Shaping a nanobody to fit PTS sugar transporter subunit IIA

How do you grip a surface where oily side chains lie right beside charged ones? That is the problem posed by this site on PTS sugar transporter subunit IIA from Bacillota. Methionines, valines and a phenylalanine offer nonpolar area to bury, but the acids and the lysine among them are costly to strip of water.

Here is the target: MFELFKKSKKVDMNIYSPVDGYCEAITKCSDGVFSSKMMGDGFLIQPTENIIKSTCDGEIQMIFPSKHAVGIKMKDGLEVMIHIGIDTVKLNGQGFKQLIKPNTKVQIGTPLIELDMDYLQSQDIDLSVIVVMSNEVNGSYQIENLNKKVEAGMRIIKRE

And here is our starting nanobody: EVQLVESGGGLVQAGDSLRLSCTASGRIFSFSAMAWFRQAPGKEREFVSVIGWSGGSTDYADSVRGRFSISADSAKNTVYLQMNSLKPEDTAVYYCAVILLPYYRGGTYRGEKYHWGQGTQVTVSS

Here is the predicted structure of the unmutated complex.
Amino acid sequence: MFELFKKSKKVDMNIYSPVDGYCEAITKCSDGVFSSKMMGDGFLIQPTENIIKSTCDGEIQMIFPSKHAVGIKMKDGLEVMIHIGIDTVKLNGQGFKQLIKPNTKVQIGTPLIELDMDYLQSQDIDLSVIVVMSNEVNGSYQIENLNKKVEAGMRIIKRE
Amino acid sequence: EVQLVESGGGLVQAGDSLRLSCTASGRIFSFSAMAWFRQAPGKEREFVSVIGWSGGSTDYADSVRGRFSISADSAKNTVYLQMNSLKPEDTAVYYCAVILLPYYRGGTYRGEKYHWGQGTQVTVSS
Repeated sequence: MFELFKKSKKVDMNIYSPVDGYCEAITKCSDGVFSSKMMGDGFLIQPTENIIKSTCDGEIQMIFPSKHAVGIKMKDGLEVMIHIGIDTVKLNGQGFKQLIKPNTKVQIGTPLIELDMDYLQSQDIDLSVIVVMSNEVNGSYQIENLNKKVEAGMRIIKRE
Repeated sequence: EVQLVESGGGLVQAGDSLRLSCTASGRIFSFSAMAWFRQAPGKEREFVSVIGWSGGSTDYADSVRGRFSISADSAKNTVYLQMNSLKPEDTAVYYCAVILLPYYRGGTYRGEKYHWGQGTQVTVSS
């Protein structure tokens, strides 16, 4: 029996931009619940594209009935929430098209929600896409690429 | 399904302190807030205090700020409300709530979905 049959596989535990746009610190959010980090630390993207994609490898835990928010659980138990726009629950799902089923494994870049940008822009709403680490983070992390233009799949949170 | 049980209410004198507890059975999602509301006779239910379940940030109604303190013990699935310097106007039924996807609007915290406790009576005599 050969003594060397194990292989090491790194699991990417970082968190990436869900959409093309302008990246800002979570403290710039117009909603005090998010800007106070009541829901956790994170970032926001002012989107320039209409497909919201997974920020991480994991499993879809929940897609909210209004389709404005998605919860993803990573392998280490970190829960990431993607919240699309401010006060968008009031739209009752209008302007959001679900592209993925709950309890589905996803990877960075998997399409989740399609936005009707014309409709949403007509509603005089803040369309900031908010990403938060909504439970306790194992280990340290750094938030990168703030205050610049980013593309979907660009790393924003480096986890150690 | 989350079920909430409040305890710790009672009759106290003005100036006294009282500590309320609310224990949840079932899973509380990390994107939740735990909150206290109260309802005096003939009045609408009003916001008292809130804490982010995982983030720990807190907020208070102006009428209780500096006197009340909210805290959580996630290991026990429990939230507390420490009420100091109680006044007769604090007399109410106090309700614990879990608020899923909370937001602030109209002077209060609202959400996608609520789970409410049955309430506990606090009576402050002068």

Residues are numbered sequentially along each chain, not by an antibody scheme. Every structure and outcome here is a computed prediction, and none comes from the bench.

At the start, the binder's CDR1 loop lays F29 on target M62, and F31 on target M62, F64 and M81. CDR2 meets target M38, while CDR3 spreads over target V33, M38, M39, F64 and V89, among others. Each mutant is built from the best design so far, which we call the baseline.

We begin with S32R+Y109H, which is probably a weaker binder than the baseline. Beforehand, S32 in CDR1 grazes target M39, and Y109 in CDR3 rests on target V33 and M38. The mutant cannot be placed reliably on the target, so we have no new contacts to read and cannot divide the blame.

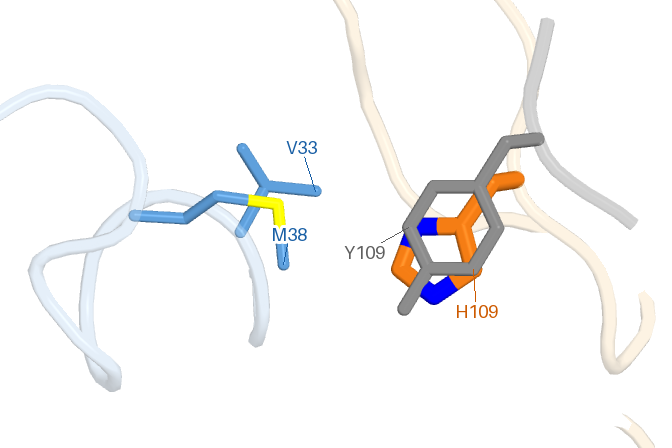
Binder edit Y109H, with the old side chain in gray, the new one in orange, and target V33 and M38 in blue. Here and below, any dashes link polar atoms that lie close in one sampled model; the text goes by what most predictions agree on, which may be fewer bonds.

From what the model says, G55R likely diminishes binding. This CDR2 glycine only brushes target M38, and with arginine the binder's placement is again uncertain. Perhaps the loop needs glycine's flexibility or small size.

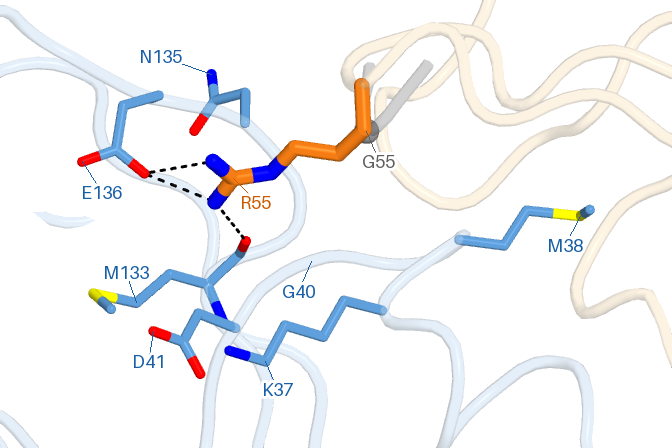
Binder edit G55R, with target residues including K37, M38, D41 and E136.

Our model suggests that W53R+S57K enhances recognition of the target. In CDR2, W53 has no lasting contact, whereas R53 just reaches target M38. K57 keeps the packing on M38 but gives up serine's hydrogen bond to the backbone of target S36. These contacts hardly explain a gain. Added positive charge may suit the site's acids, but neither edit can be credited alone. Both enter the baseline.

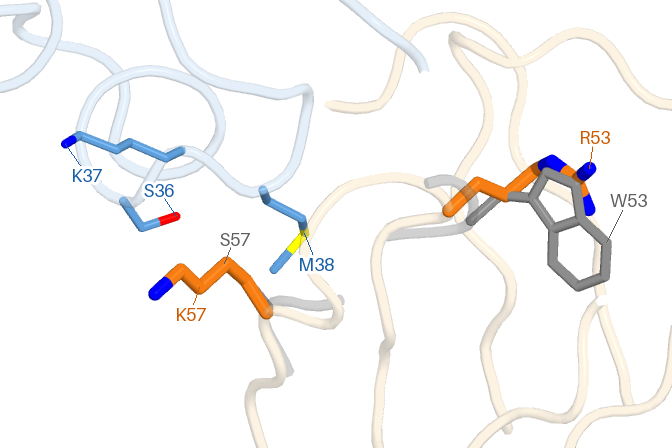
Binder edits W53R+S57K, with target S36, K37 and M38.

Versus that new baseline, L101P+Y109L is probably the weaker binder. In CDR3, proline keeps leucine's contacts with target F64 and M81. But where Y109 covers target V33 and M38, L109 only skims V33. New contacts elsewhere, including binder L100 on target M62, apparently do not compensate. The cause could be the missing ring, proline's backbone constraint, or both.

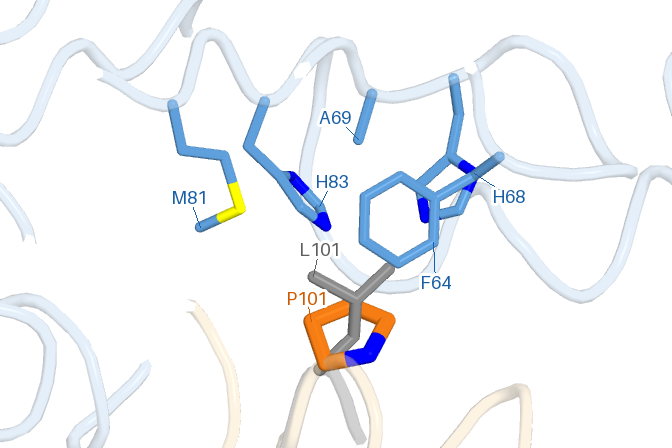
Binder edit L101P, with target F64, H68, A69, M81 and H83.

Going by the model, G52A likely weakens binding. The added methyl turns a glancing CDR2 contact with target M38 into real packing, and binder S30 gains hydrogen bonds to target E79 and S134. So the contacts do not explain the loss. Possibly glycine allows a backbone shape that alanine strains.

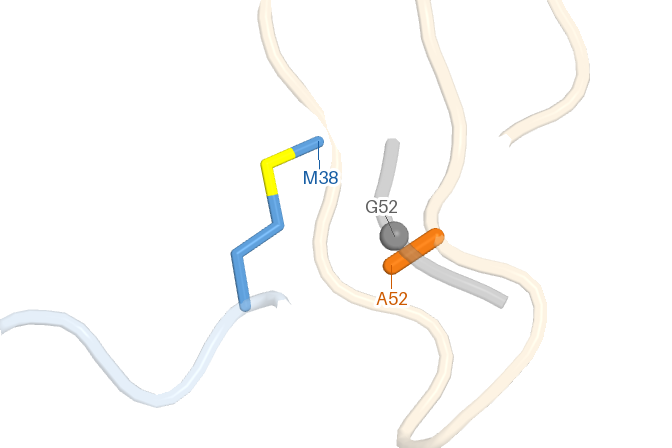
Binder edit G52A beside target M38.

The prediction for A33G+L101P is that it greatly hinders recognition. In the baseline, A33 in CDR1 has no stable partner, and L101 lies against target F64 and M81. The mutant yields no trustworthy arrangement. Loosening one loop while constraining another may be costly, though proline is never tested alone.

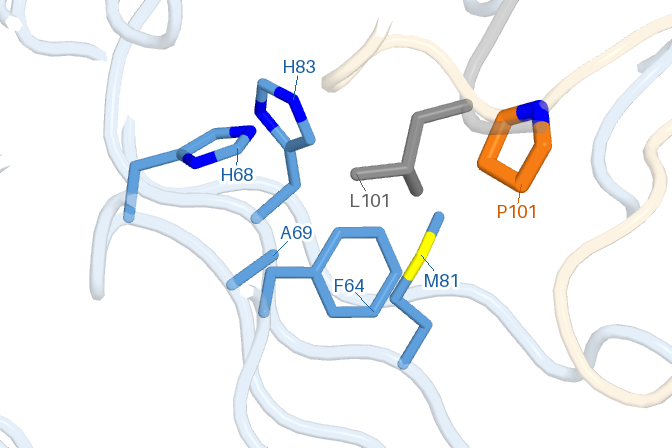
Binder edit L101P amid target F64, H68, A69, M81 and H83.

Against the baseline, S32T+G52S is probably a far weaker binder. T32, like serine, scarcely reaches target M39. S52 now presses on target M38, while binder V50 and Y109 both lose that methionine. Together with G52A, this suggests that a side chain at 52 is unwelcome even when it makes contact, although threonine may share the blame.

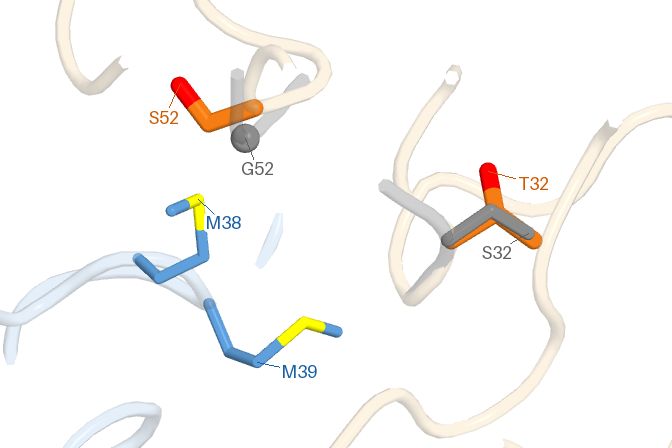
Binder edits S32T+G52S, with target M38 and M39.

From what the model says, S32R on its own likely diminishes binding. Arginine engages target M39 no better than serine does. Neighboring binder residues pick up contacts with target Q61 and E79, but V50 loses target M38. The added bulk seems to shift the loops without finding a partner of its own.

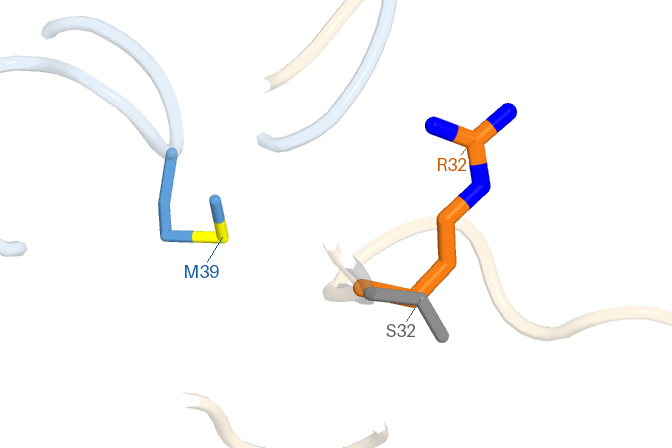
Binder edit S32R beside target M39.

Our model suggests that F29Y leaves recognition about the same. Either ring in this CDR1 position sits on target M62, and the hydroxyl appears to add nothing. The baseline keeps phenylalanine.

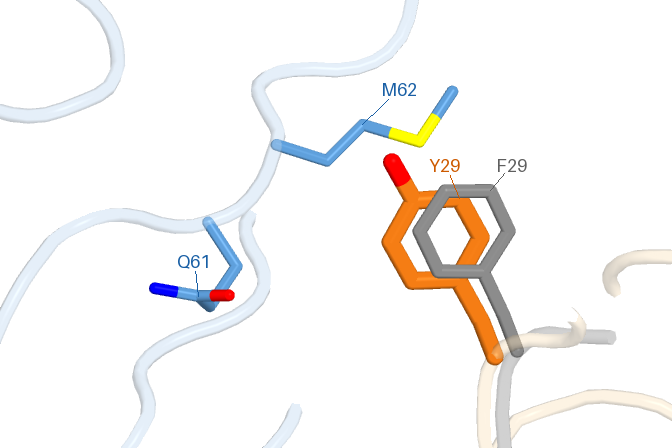
Binder edit F29Y, with target Q61 and M62.

Compared with the baseline, S30D+A33L is probably the stronger binder. Leucine reaches target M38 and M39, where alanine makes no steady contact. Aspartate, meanwhile, gives up serine's hydrogen bonds to target E79 and S134 and puts a negative charge beside E79. Elsewhere, binder F31 gains target A69 and V70, and R53 forms a salt bridge with target E79, while CDR3 loses some packing. A plausible reading is that covering the methionines outweighs the repulsion, but the edits are not tested separately. We carry both forward.

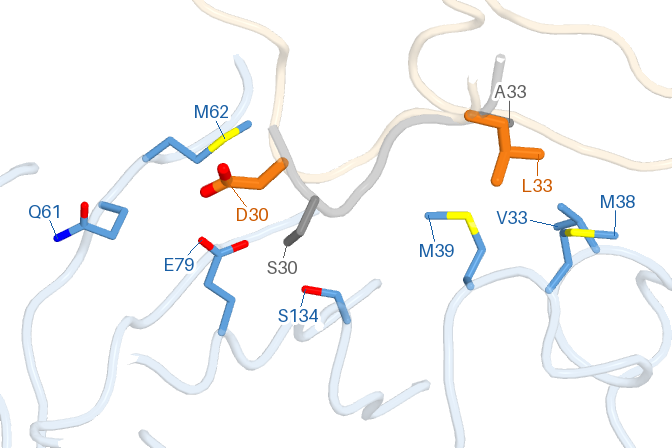
Binder edits S30D+A33L, with target residues including M38, M39, E79 and S134.

By the model's account, Y103I likely reduces binding. This CDR3 tyrosine lightly touches target D31 and V33. Isoleucine settles against D31, and binder Y109 loses target M38. Trading a nonpolar contact for hydrocarbon against an acid may be a poor exchange.

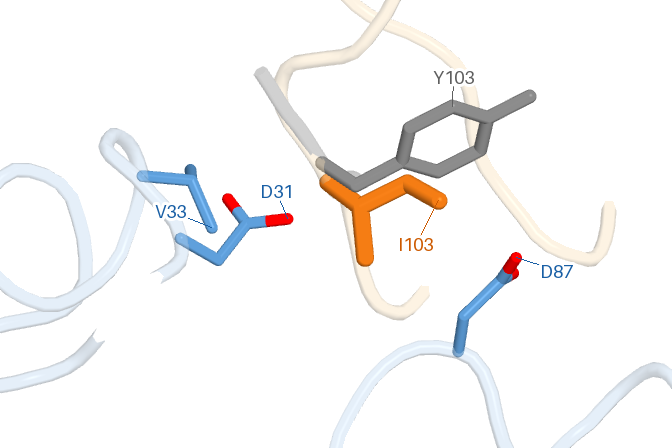
Binder edit Y103I, with target D31, V33 and D87.

The model suggests that S32F+P102W severely hinders recognition. F32 loses even serine's faint contact with target M39. In CDR3, P102 lies on target V33 and M39, but tryptophan keeps only V33. Binder F31 also moves off target F64, A69 and V70 and onto E79 and S134. One or both large rings may be pushing it from its nonpolar seat.

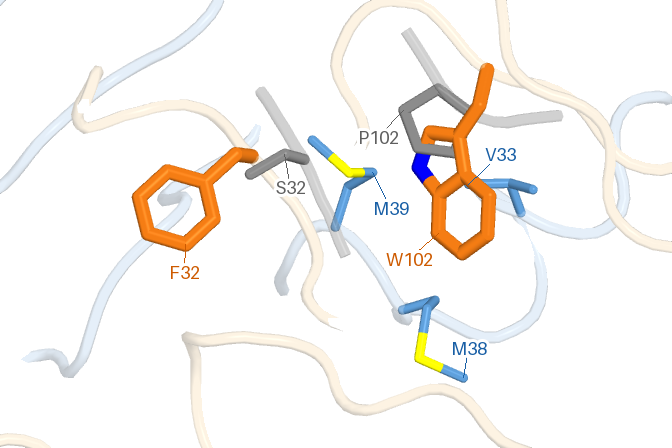
Binder edits S32F+P102W, with target V33, M38 and M39.

From the prediction, F31Y+L33M likely diminishes binding by a wide margin. F31 nests among target F64, A69, V70, G71 and M81. Tyrosine gains hydrogen bonds to the backbone of target I72 and V80, but loses A69 and V70. M33 holds target M38 and lets go of M39. Burying a hydroxyl may cost more than its hydrogen bonds repay, though the thinner packing at 33 could matter too.

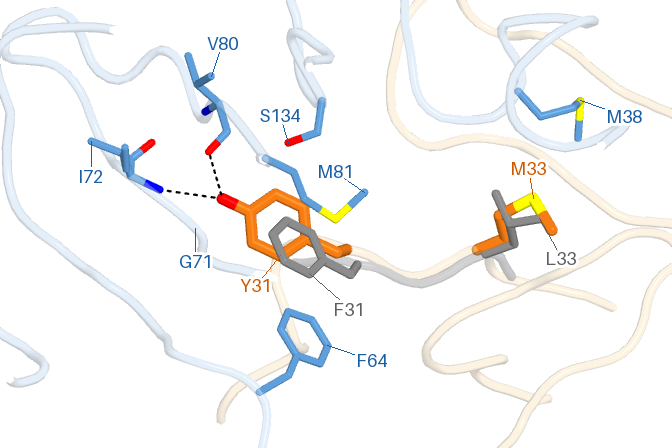
Binder edits F31Y+L33M, with target residues including M38, F64, I72, V80 and M81.

Versus the baseline, D30L is probably the stronger binder. The like charge beside target E79 disappears, and leucine fits against target G71 and E79. Binder R53 also gains a backbone-to-backbone hydrogen bond with target M38, packing on M39, and a hydrogen bond to the backbone of S134. Relief of repulsion and better packing may both contribute. L30 joins the baseline.

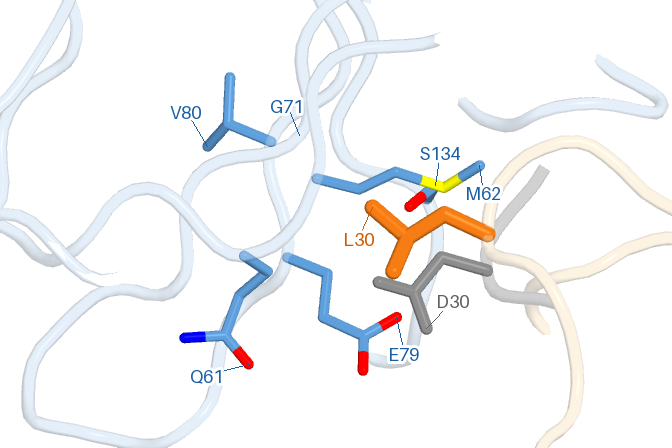
Binder edit D30L, with target residues including G71, E79 and S134.

Our model suggests that L33F strongly hinders recognition. The ring keeps leucine's contacts with target M38 and M39 and adds target V33. But look at the rest of the binder: F31 trades target A69 for F34, R53 loses its packing on target S134, and P102 loses target M39. Phenylalanine seems to crowd out its neighbors, so leucine stays.

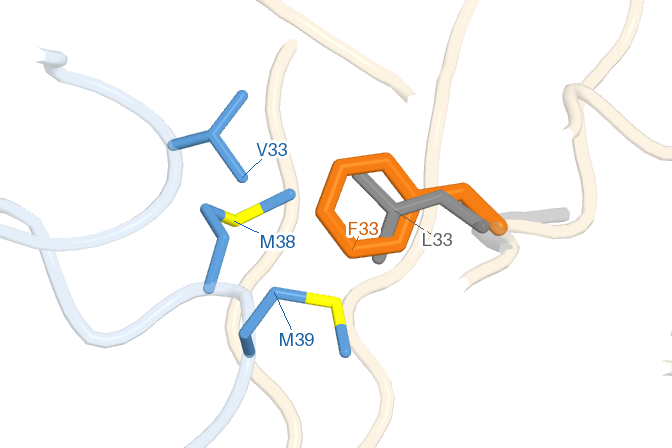
Binder edit L33F, with target V33, M38 and M39.

The best design overall therefore carries S30L+A33L+W53R+S57K. It is predicted to bind far better than the starting nanobody, and its interface is modelled with confidence.

Here is its sequence: EVQLVESGGGLVQAGDSLRLSCTASGRIFLFSLMAWFRQAPGKEREFVSVIGRSGGKTDYADSVRGRFSISADSAKNTVYLQMNSLKPEDTAVYYCAVILLPYYRGGTYRGEKYHWGQGTQVTVSS

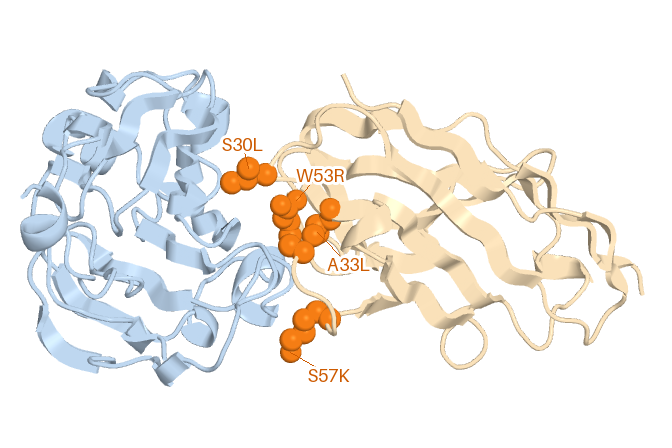
The whole final complex, with the target in pale blue, the binder in pale orange, and side chains that differ from the start as orange spheres.

So what does this target want? The predictions favor a nonpolar CDR1, with F31 seated among target F64, A69, V70 and M81, and either phenylalanine or tyrosine at 29 on target M62. They prefer leucine to aspartate at binder position 30, beside target E79, and leucine to phenylalanine at 33, across target M38 and M39. In CDR2, they favor the pair of R53, bridging to target E79, and K57, lying along target K37 and M38, with V50 also on M38. In CDR3, the favored design keeps L101 on target F64, H68 and V89, P102 on target V33 and M39, and Y109 on target M38. Its Y104 backbone hydrogen bonds to target D31, and its R105 pairs with target D87.

The predictions argue against replacing the binder's glycines at 52 and 55, or putting isoleucine at 103. They also discourage enlarging S32, where only arginine is tested alone, and, less certainly, adding a hydroxyl to F31. Above all, they favor side chains that fill the available space without dislodging the packing around them.